# Designing a minibinder for a Microbacteriaceae metallopeptidase

A protein surface that mixes nonpolar and charged groups poses a chemical problem: a binder must cover the former without stripping water from the latter and leaving them unpaired. The site considered here, on a metallopeptidase family protein from Microbacteriaceae, sets a proline-containing loop beside helices rich in arginine. All structures and outcomes below are computed predictions, not measurements, and real binding may differ.

Target sequence: MNTRRDLFEATVRASADYLVDLWPHELASLTIDVLPMPDQPEQVEGVARWRVVPSRMRVVLFRIPIERMSRLHRDDDWHRRLMVESCVFRAVGELIGKDPWELAPDRFRHG

Starting binder, 93 residues: MSRARRRYDRLVDRQAERALAILLALRRAGLGIDALSPETLDIIYQWIYLNAKASGDEEEFDDEMDEIDDLDSIIRLAERLRRRRRRRQRRRR

In silico complex, binder last:
């Protein structure tokens, strides 16, 4: 693991595996894709950080907008991983209609 | 192939050109990418990406942006991708 993209994708996979372990029936068909930027230009204000496709149980994360968000904070691996994990939890929560603290209570209950 | 696709290609080309012009203006003024709001910078990056994707160069964009943090590097990338697309459009039928 030797690039920011590799680290990003590894964090996404670990976060997804954690959620699938907690919600195996709800997330059995979950797919998560990563693109560098949104692939649809019709967004007039701002650039989305993710898109959900409920009919396909699919989340698409947009890496560069997410990484730019974490760079505005501290530039260390721990905070970058937390920001990526938070985006995964929020996107999957949006996909299946759960708040992040419902979805991953141990991550939010103590910290 | 279709009228909608040709219109989309022209839009992508125009917006990528605008995005590059904005970046060049920042460099002329001695400013960095921090001079733009986060929202505006994301839009600029999106048009550069869509321009690259239209020519099948999205992986190069993704790879290069993984290492880029400065205005000069993003300008060089955007110029290279646009030149390659223009060459391919002249050859494509």
């Amino acid at each position: 693991m030797n690039t920011r993209r590799d680290l990003f994708e590894a964090t996404v996979r670990a976060s997804a595996d954690y959620l699938v372990d907690l919600w195996p029936h709800e997330l059995a068909s979950l797919t998560i894709d990563v693109l560098p930027m949104p692939d649809q230009p019709e967004q007039v204000e701002g650039v989305a950080r993710w898109r959900v496709v409920p009919s396909r149980m699919r989340v698409v994360l947009f890496r560069i907008p997410i990484e730019r968000m974490s760079r505005l904070h501290r530039d260390d691996d721990w905070h970058r991983r937390l920001m990526v994990e938070s985006c995964v939890f929020r996107a999957v929560g949006e996909l299946i209609g759960k708040d992040p603290w419902e979805l991953a209570p141990d991550r939010f209950r103590h910290g | 192939m279709s009228r909608a696709r040709r219109r989309y290609d022209r839009l992508v080309d125009r917006q990528a050109e605008r995005a590059l012009a904005i970046l060049l203006a920042l460099r002329r003024a001695g400013l960095g990418i921090d001079a733009l709001s986060p929202e505006t910078l994301d839009i600029i990056y999106q048009w550069i990406y869509l321009n690259a994707k239209a020519s099948g160069d999205e992986e190069e964009f993704d790879d290069e942006m993984d290492e880029i943090d400065d205005l000069d590097s993003i300008i060089r990338l955007a110029e290279r991708l646009r030149r390659r697309r223009r060459r391919r459009q002249r050859r494509r039928r």

The binder meets the site mainly through its second and third helices. On helix 2, Q46, Y49 and L50 lie along the target loop from P36 to P41, while D42 and Y45 face target R68. On helix 3, F61 covers a nonpolar patch, and D62, D63 and D66 pair with target arginines. Substitutions always refer to the binder, and each mutant is built from the running best, initially this design.

## 1. Y45→E/Q46→H

The mutant Y45→E/Q46→H is predicted to bind better and becomes the running best. Y45 lies against target M37, I64 and R68; glutamate trades that packing for a salt bridge to R68, which releases binder D42. H46 preserves the glutamine's hydrogen bonds to the backbone of target P38 and Q40 and adds packing against M37, P38, P41 and V47. This comparison alone cannot divide the credit.

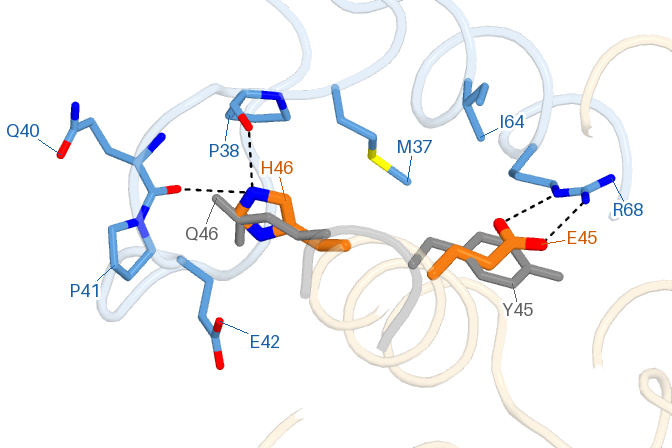
Y45→E/Q46→H near target M37, P38, Q40 and R68, with old side chains gray, new ones orange and target residues blue. These views use one predicted model apiece and draw its polar contacts as dashes; only those that persist from model to model count as bonds in the text.

## 2. W47→Y/Y49→V

W47→Y/Y49→V gives a large predicted loss. In the running best, W47 has no steady partner, whereas Y49 covers target P36 and M37. Valine is shorter and less suited to a helix, a plausible cause, but the mutant cannot be placed reliably on the target, so its contacts are unknown.

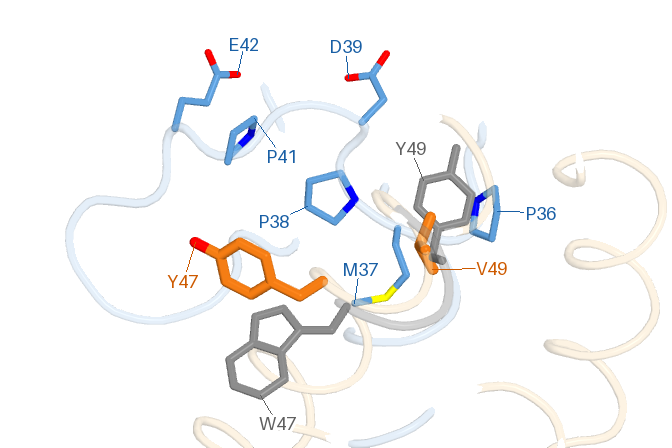
W47→Y/Y49→V beside target P36, M37, P41 and E42.

## 3. H46→Q/E67→A

H46→Q/E67→A is about equal by the score. The restored glutamine makes the same hydrogen bonds to the target backbone, and binder position 67 only grazes target R4 in either form. Histidine thus appears replaceable, which suggests that E45 supplies much of the earlier gain.

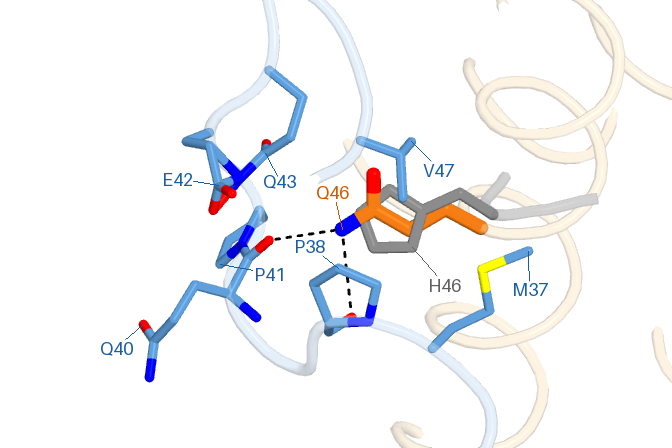
H46→Q among target M37, P38, Q40 and V47.

## 4. K53→E/D62→E

The mutant K53→E/D62→E is expected to be a much weaker binder. K53, on helix 2, rests against target D39; glutamate loses that contact, plausibly through repulsion between the acids. E62 retains the salt bridges to target R5 and R63, although nearby binder M65 and D66 lose hydrogen bonds to target R4. Either substitution could be responsible.

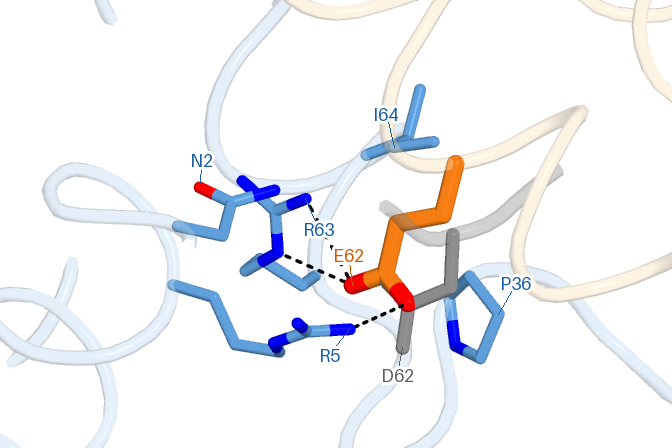
D62→E beside target R5, P36 and R63.

## 5. D42→N/H46→Q

With D42→N/H46→Q, predicted binding is essentially unchanged. Asparagine touches target V47 and P65 just as aspartate does, so a negative charge seems unnecessary at binder position 42. Q46 here keeps the hydrogen bond to target P38 but loses that to Q40.

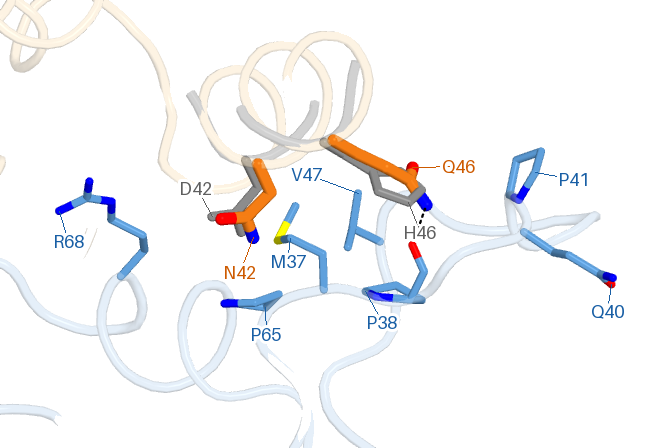
D42→N/H46→Q near target P38, Q40, V47 and P65.

## 6. D42→L/F61→A/E67→I

D42→L/F61→A/E67→I ties roughly with the running best by the score. Leucine still reaches only target V47 and P65. Alanine gives up the contacts of F61 with target P36, M37 and I64, while I67 finds target M1. The aromatic ring may be dispensable, or the other substitutions may offset its removal.

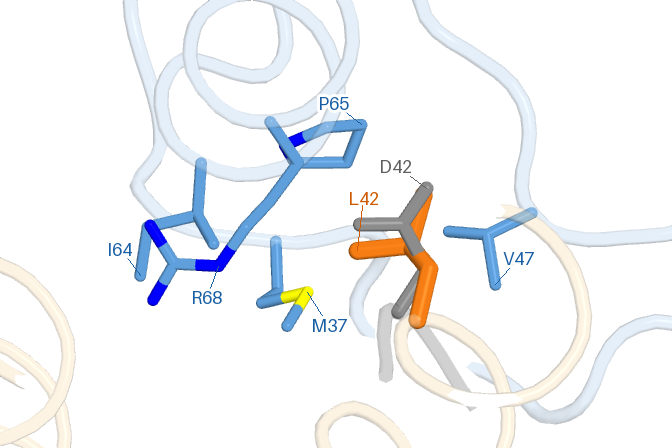
D42→L facing target V47, P65 and R68.

## 7. E45→R/D66→E

E45→R/D66→E is predicted to bind far worse. R45 replaces the salt bridge to target R68 with a close approach of positive charges, a likely penalty. E66 still pairs with target R63, but loses hydrogen bonding to R4 and brings its carboxylate near target E67. Repulsion may therefore act on both helices.

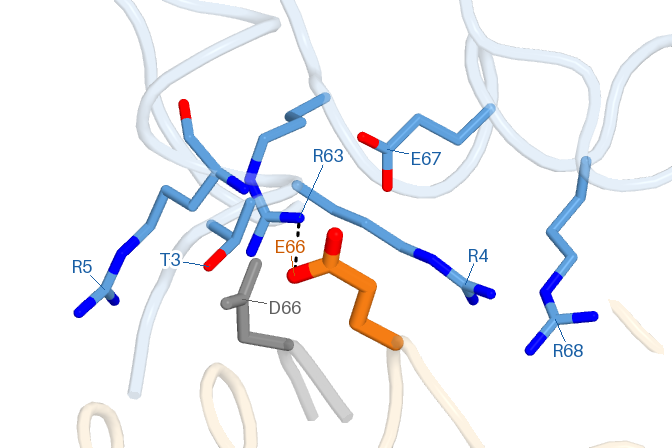
D66→E among target R4, R5, R63 and E67.

## 8. D42→V/K53→R/M65→V

D42→V/K53→R/M65→V is a predicted gain and becomes the running best, with E45 and H46 retained. Where aspartate meets only target V47 and P65, valine also reaches M37, I64, R68 and M69, a largely nonpolar group suited to a hydrocarbon side chain. R53 adds a salt bridge to the existing contact with target D39. V65, like methionine, touches target I64. The broader packing and the new ion pair are both plausible contributors, but neither is isolated.

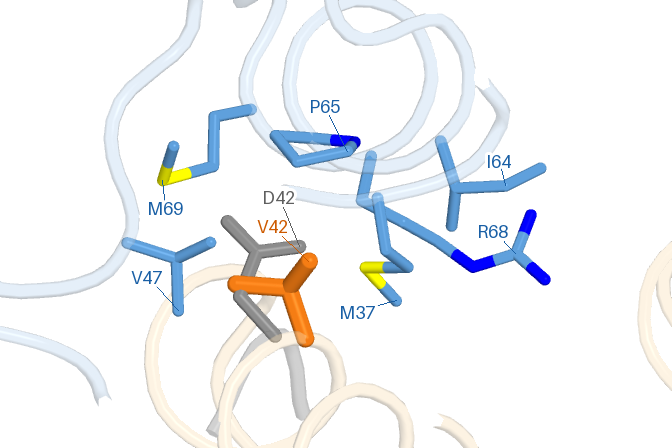
D42→V among target M37, V47, I64, P65, R68 and M69.

## 9. P38→Y/D62→Q/D66→T

P38→Y/D62→Q/D66→T leaves predicted binding about level. On helix 2, tyrosine replaces a proline that only skims the surface, and lies against target R49, R68, M69 and L72. Q62 exchanges salt bridges for hydrogen bonds to target R5 and R63, as T66 does with R63. Neutral polar groups may suffice here, unless the tyrosine masks their cost.

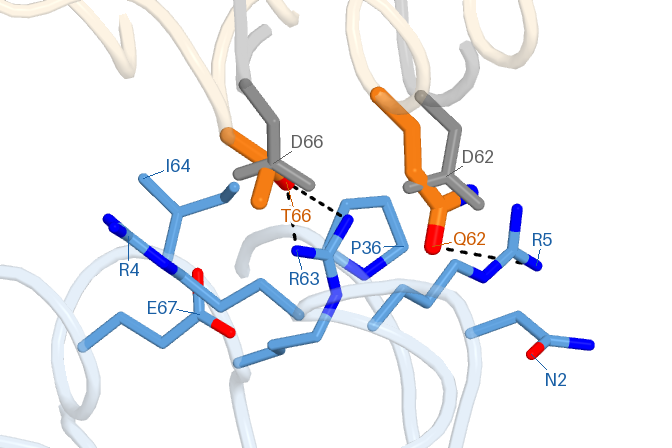
D62→Q/D66→T beside target R4, R5 and R63.

## 10. Q15→E/V42→P/Y49→F

The mutant Q15→E/V42→P/Y49→F is inferior by the score. Proline loses the valine's contacts with target M37, I64 and M69 and, lacking an amide hydrogen, may disturb helix 2. F49 keeps the tyrosine's partners, and Q15 on helix 1 has only a marginal contact to lose. Proline is therefore the likeliest cause.

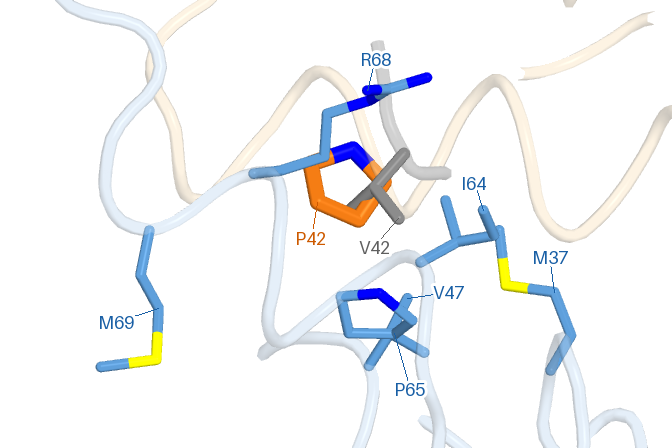
V42→P near target M37, V47, I64 and P65.

## 11. W47→N/Y49→V/D66→H

A large predicted loss follows W47→N/Y49→V/D66→H. In the running best, W47 now donates a hydrogen bond to target E42, which asparagine does not preserve. V49 keeps target M37 but loses P36. H66 bonds to target E67 and gives up the salt bridge to R63. Valine at 49 again accompanies a steep decline, hinting that a ring matters there.

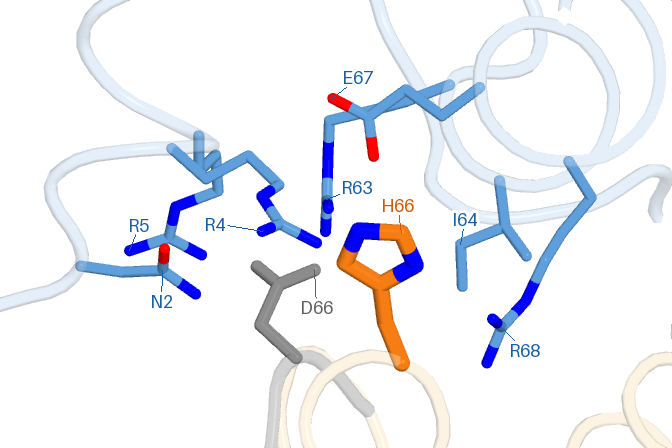
D66→H beside target R4, R63 and E67.

## 12. H46→R/D62→F

H46→R/D62→F is far inferior by the score. R46 maintains the hydrogen bonds to the loop backbone but loses touch with target P41 and E42. F62 retains only target P36, forfeiting the salt bridges to R5 and R63, and neighboring binder D63 also parts from R5. Depriving these arginines of polar partners is probably costly.

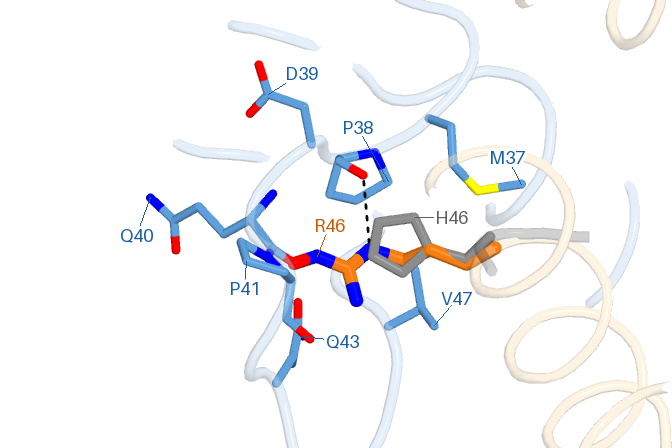
H46→R among target M37, P38, Q40 and P41.

## 13. Y8→S/I43→Y/L50→V

Y8→S/I43→Y/L50→V is expected to be a weaker binder. Serine removes the contact that Y8 makes from helix 1 to target P41. L50 spans target D39, Q40 and P41, whereas valine reaches only P41. Binder position 43 remains peripheral, so thinner coverage of the loop is a reasonable explanation.

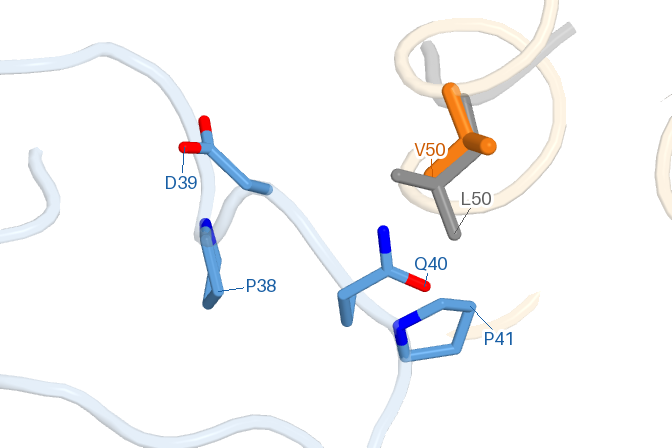
L50→V alongside target D39, Q40 and P41.

## 14. W47→A/A78→Y

W47→A/A78→Y makes no appreciable difference to predicted binding. Alanine loses the hydrogen bond to target E42, while binder Y8 and Q15 gain bonds to the loop backbone. Position 78, on helix 4, has no steady target contact in either form. The tryptophan appears dispensable, which strengthens the suspicion against Y49→V in mutants 2 and 11.

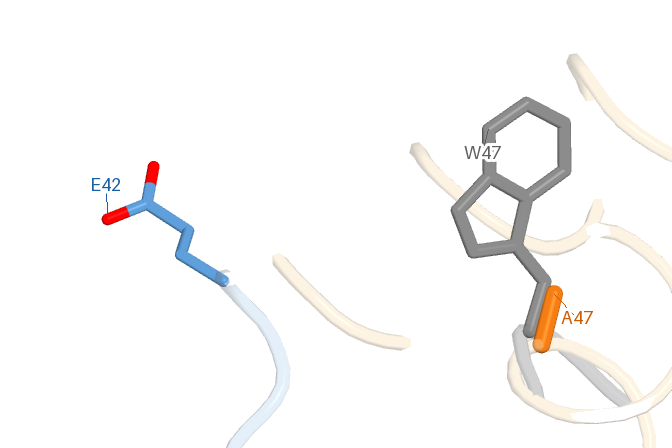
W47→A near target E42.

## 15. E45→Y/H46→P/W47→R

The mutant E45→Y/H46→P/W47→R is predicted to bind much worse. Tyrosine contacts target M37, I64 and M69 at the expense of the salt bridge to R68. Proline cannot donate hydrogen bonds to target P38 and Q40 and may bend helix 2, while R47 finds no steady partner. The added nonpolar contact apparently fails to compensate.

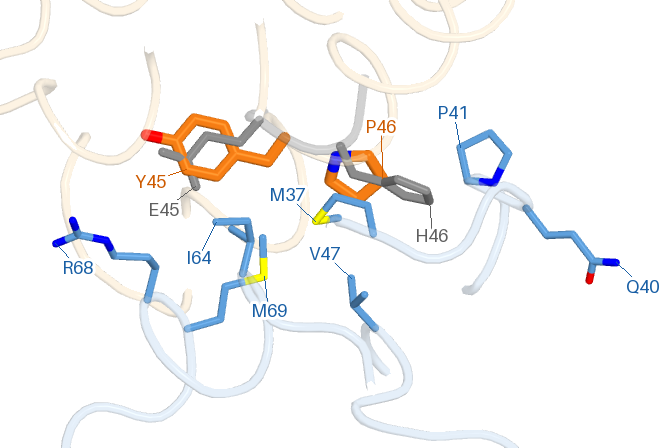
E45→Y/H46→P near target M37, Q40, I64 and R68.

## 16. L41→I/H46→T/F61→V

By the score, L41→I/H46→T/F61→V is greatly inferior. Before substitution, L41 only brushes target R68, H46 bonds to the loop, and F61 covers target P36 and M37. No trustworthy complex emerges afterward, so contacts cannot explain the result. All three new residues are β-branched, which might weaken their helices.

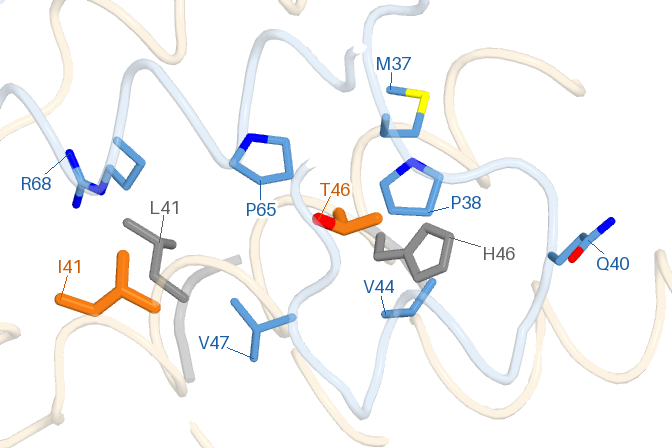
L41→I/H46→T with target P38, Q40, V47 and R68.

## 17. Q15→R/H46→W

Q15→R/H46→W brings a predicted loss. Binder position 15 stays at the fringe of the interface. Tryptophan keeps most of the histidine's packing and the hydrogen bond to target P38, but not that to Q40. Since mutants 5 and 6 lose the same bond without evident penalty, the bulk of the indole may matter more.

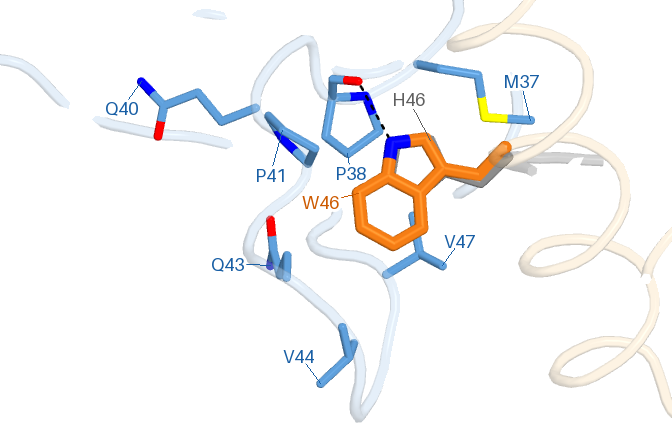
H46→W among target M37, P38, Q40 and V47.

## 18. P38→S/E39→L/V42→I

P38→S/E39→L/V42→I is expected to be a far weaker binder. Binder positions 38 and 39 make only glancing contact before and after. Isoleucine, although larger than valine, loses target M37 and I64. Poorer fit or a change near the start of helix 2 may contribute, but the contacts do not fully account for so large an effect.

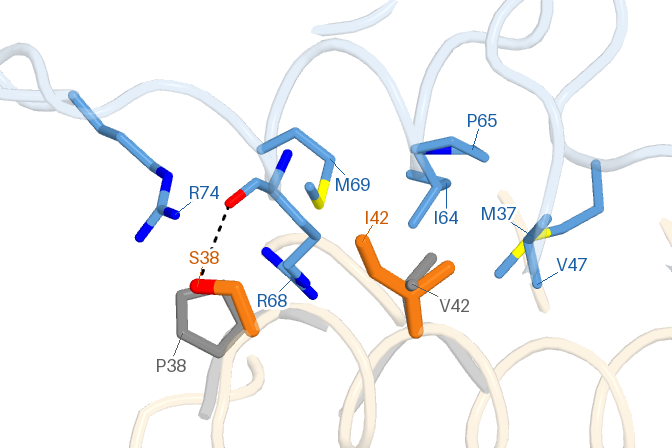
P38→S/V42→I near target M37, V47, I64, R68 and M69.

## What the target asks of a binder

The best design overall is mutant 8, which carries D42→V/Y45→E/Q46→H/K53→R/M65→V. It is predicted to bind far better than the starting design, and its interface is modelled with confidence.

Final sequence: MSRARRRYDRLVDRQAERALAILLALRRAGLGIDALSPETLVIIEHWIYLNARASGDEEEFDDEVDEIDDLDSIIRLAERLRRRRRRRQRRRR

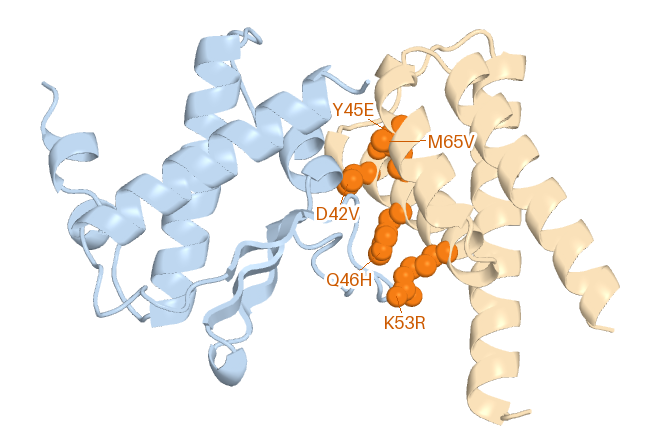
The final complex, with the target pale blue, the binder pale orange and side chains that differ from the start as orange spheres.

The predictions favor a helix 2 that combines close packing with matched charges. Valine at 42 fits the nonpolar patch around target V47 and P65, glutamate at 45 pairs with target R68, and arginine at 53 pairs with target D39. Position 46 suits a medium-sized hydrogen-bond donor, histidine or glutamine, directed at the loop backbone. An aromatic ring at 49, leucine at 50 and Y8 from helix 1 cover the rest of that loop.

On helix 3, positions 62 and 66 favor polar partners for the target's arginines: aspartates, or glutamine and threonine respectively when accompanied by Y38. Binder positions 47 and 67 appear permissive.

The features to avoid are inferred from combined substitutions and so remain tentative. The predictions disfavor like charges opposite target R68 or D39, proline at binder positions 42 or 46, oversized side chains at 46, valine at 49 or 50, and a nonpolar ring at 62. At 42, they suggest that shape matters as well as hydrophobicity, since neither leucine nor isoleucine reproduces the contacts of valine.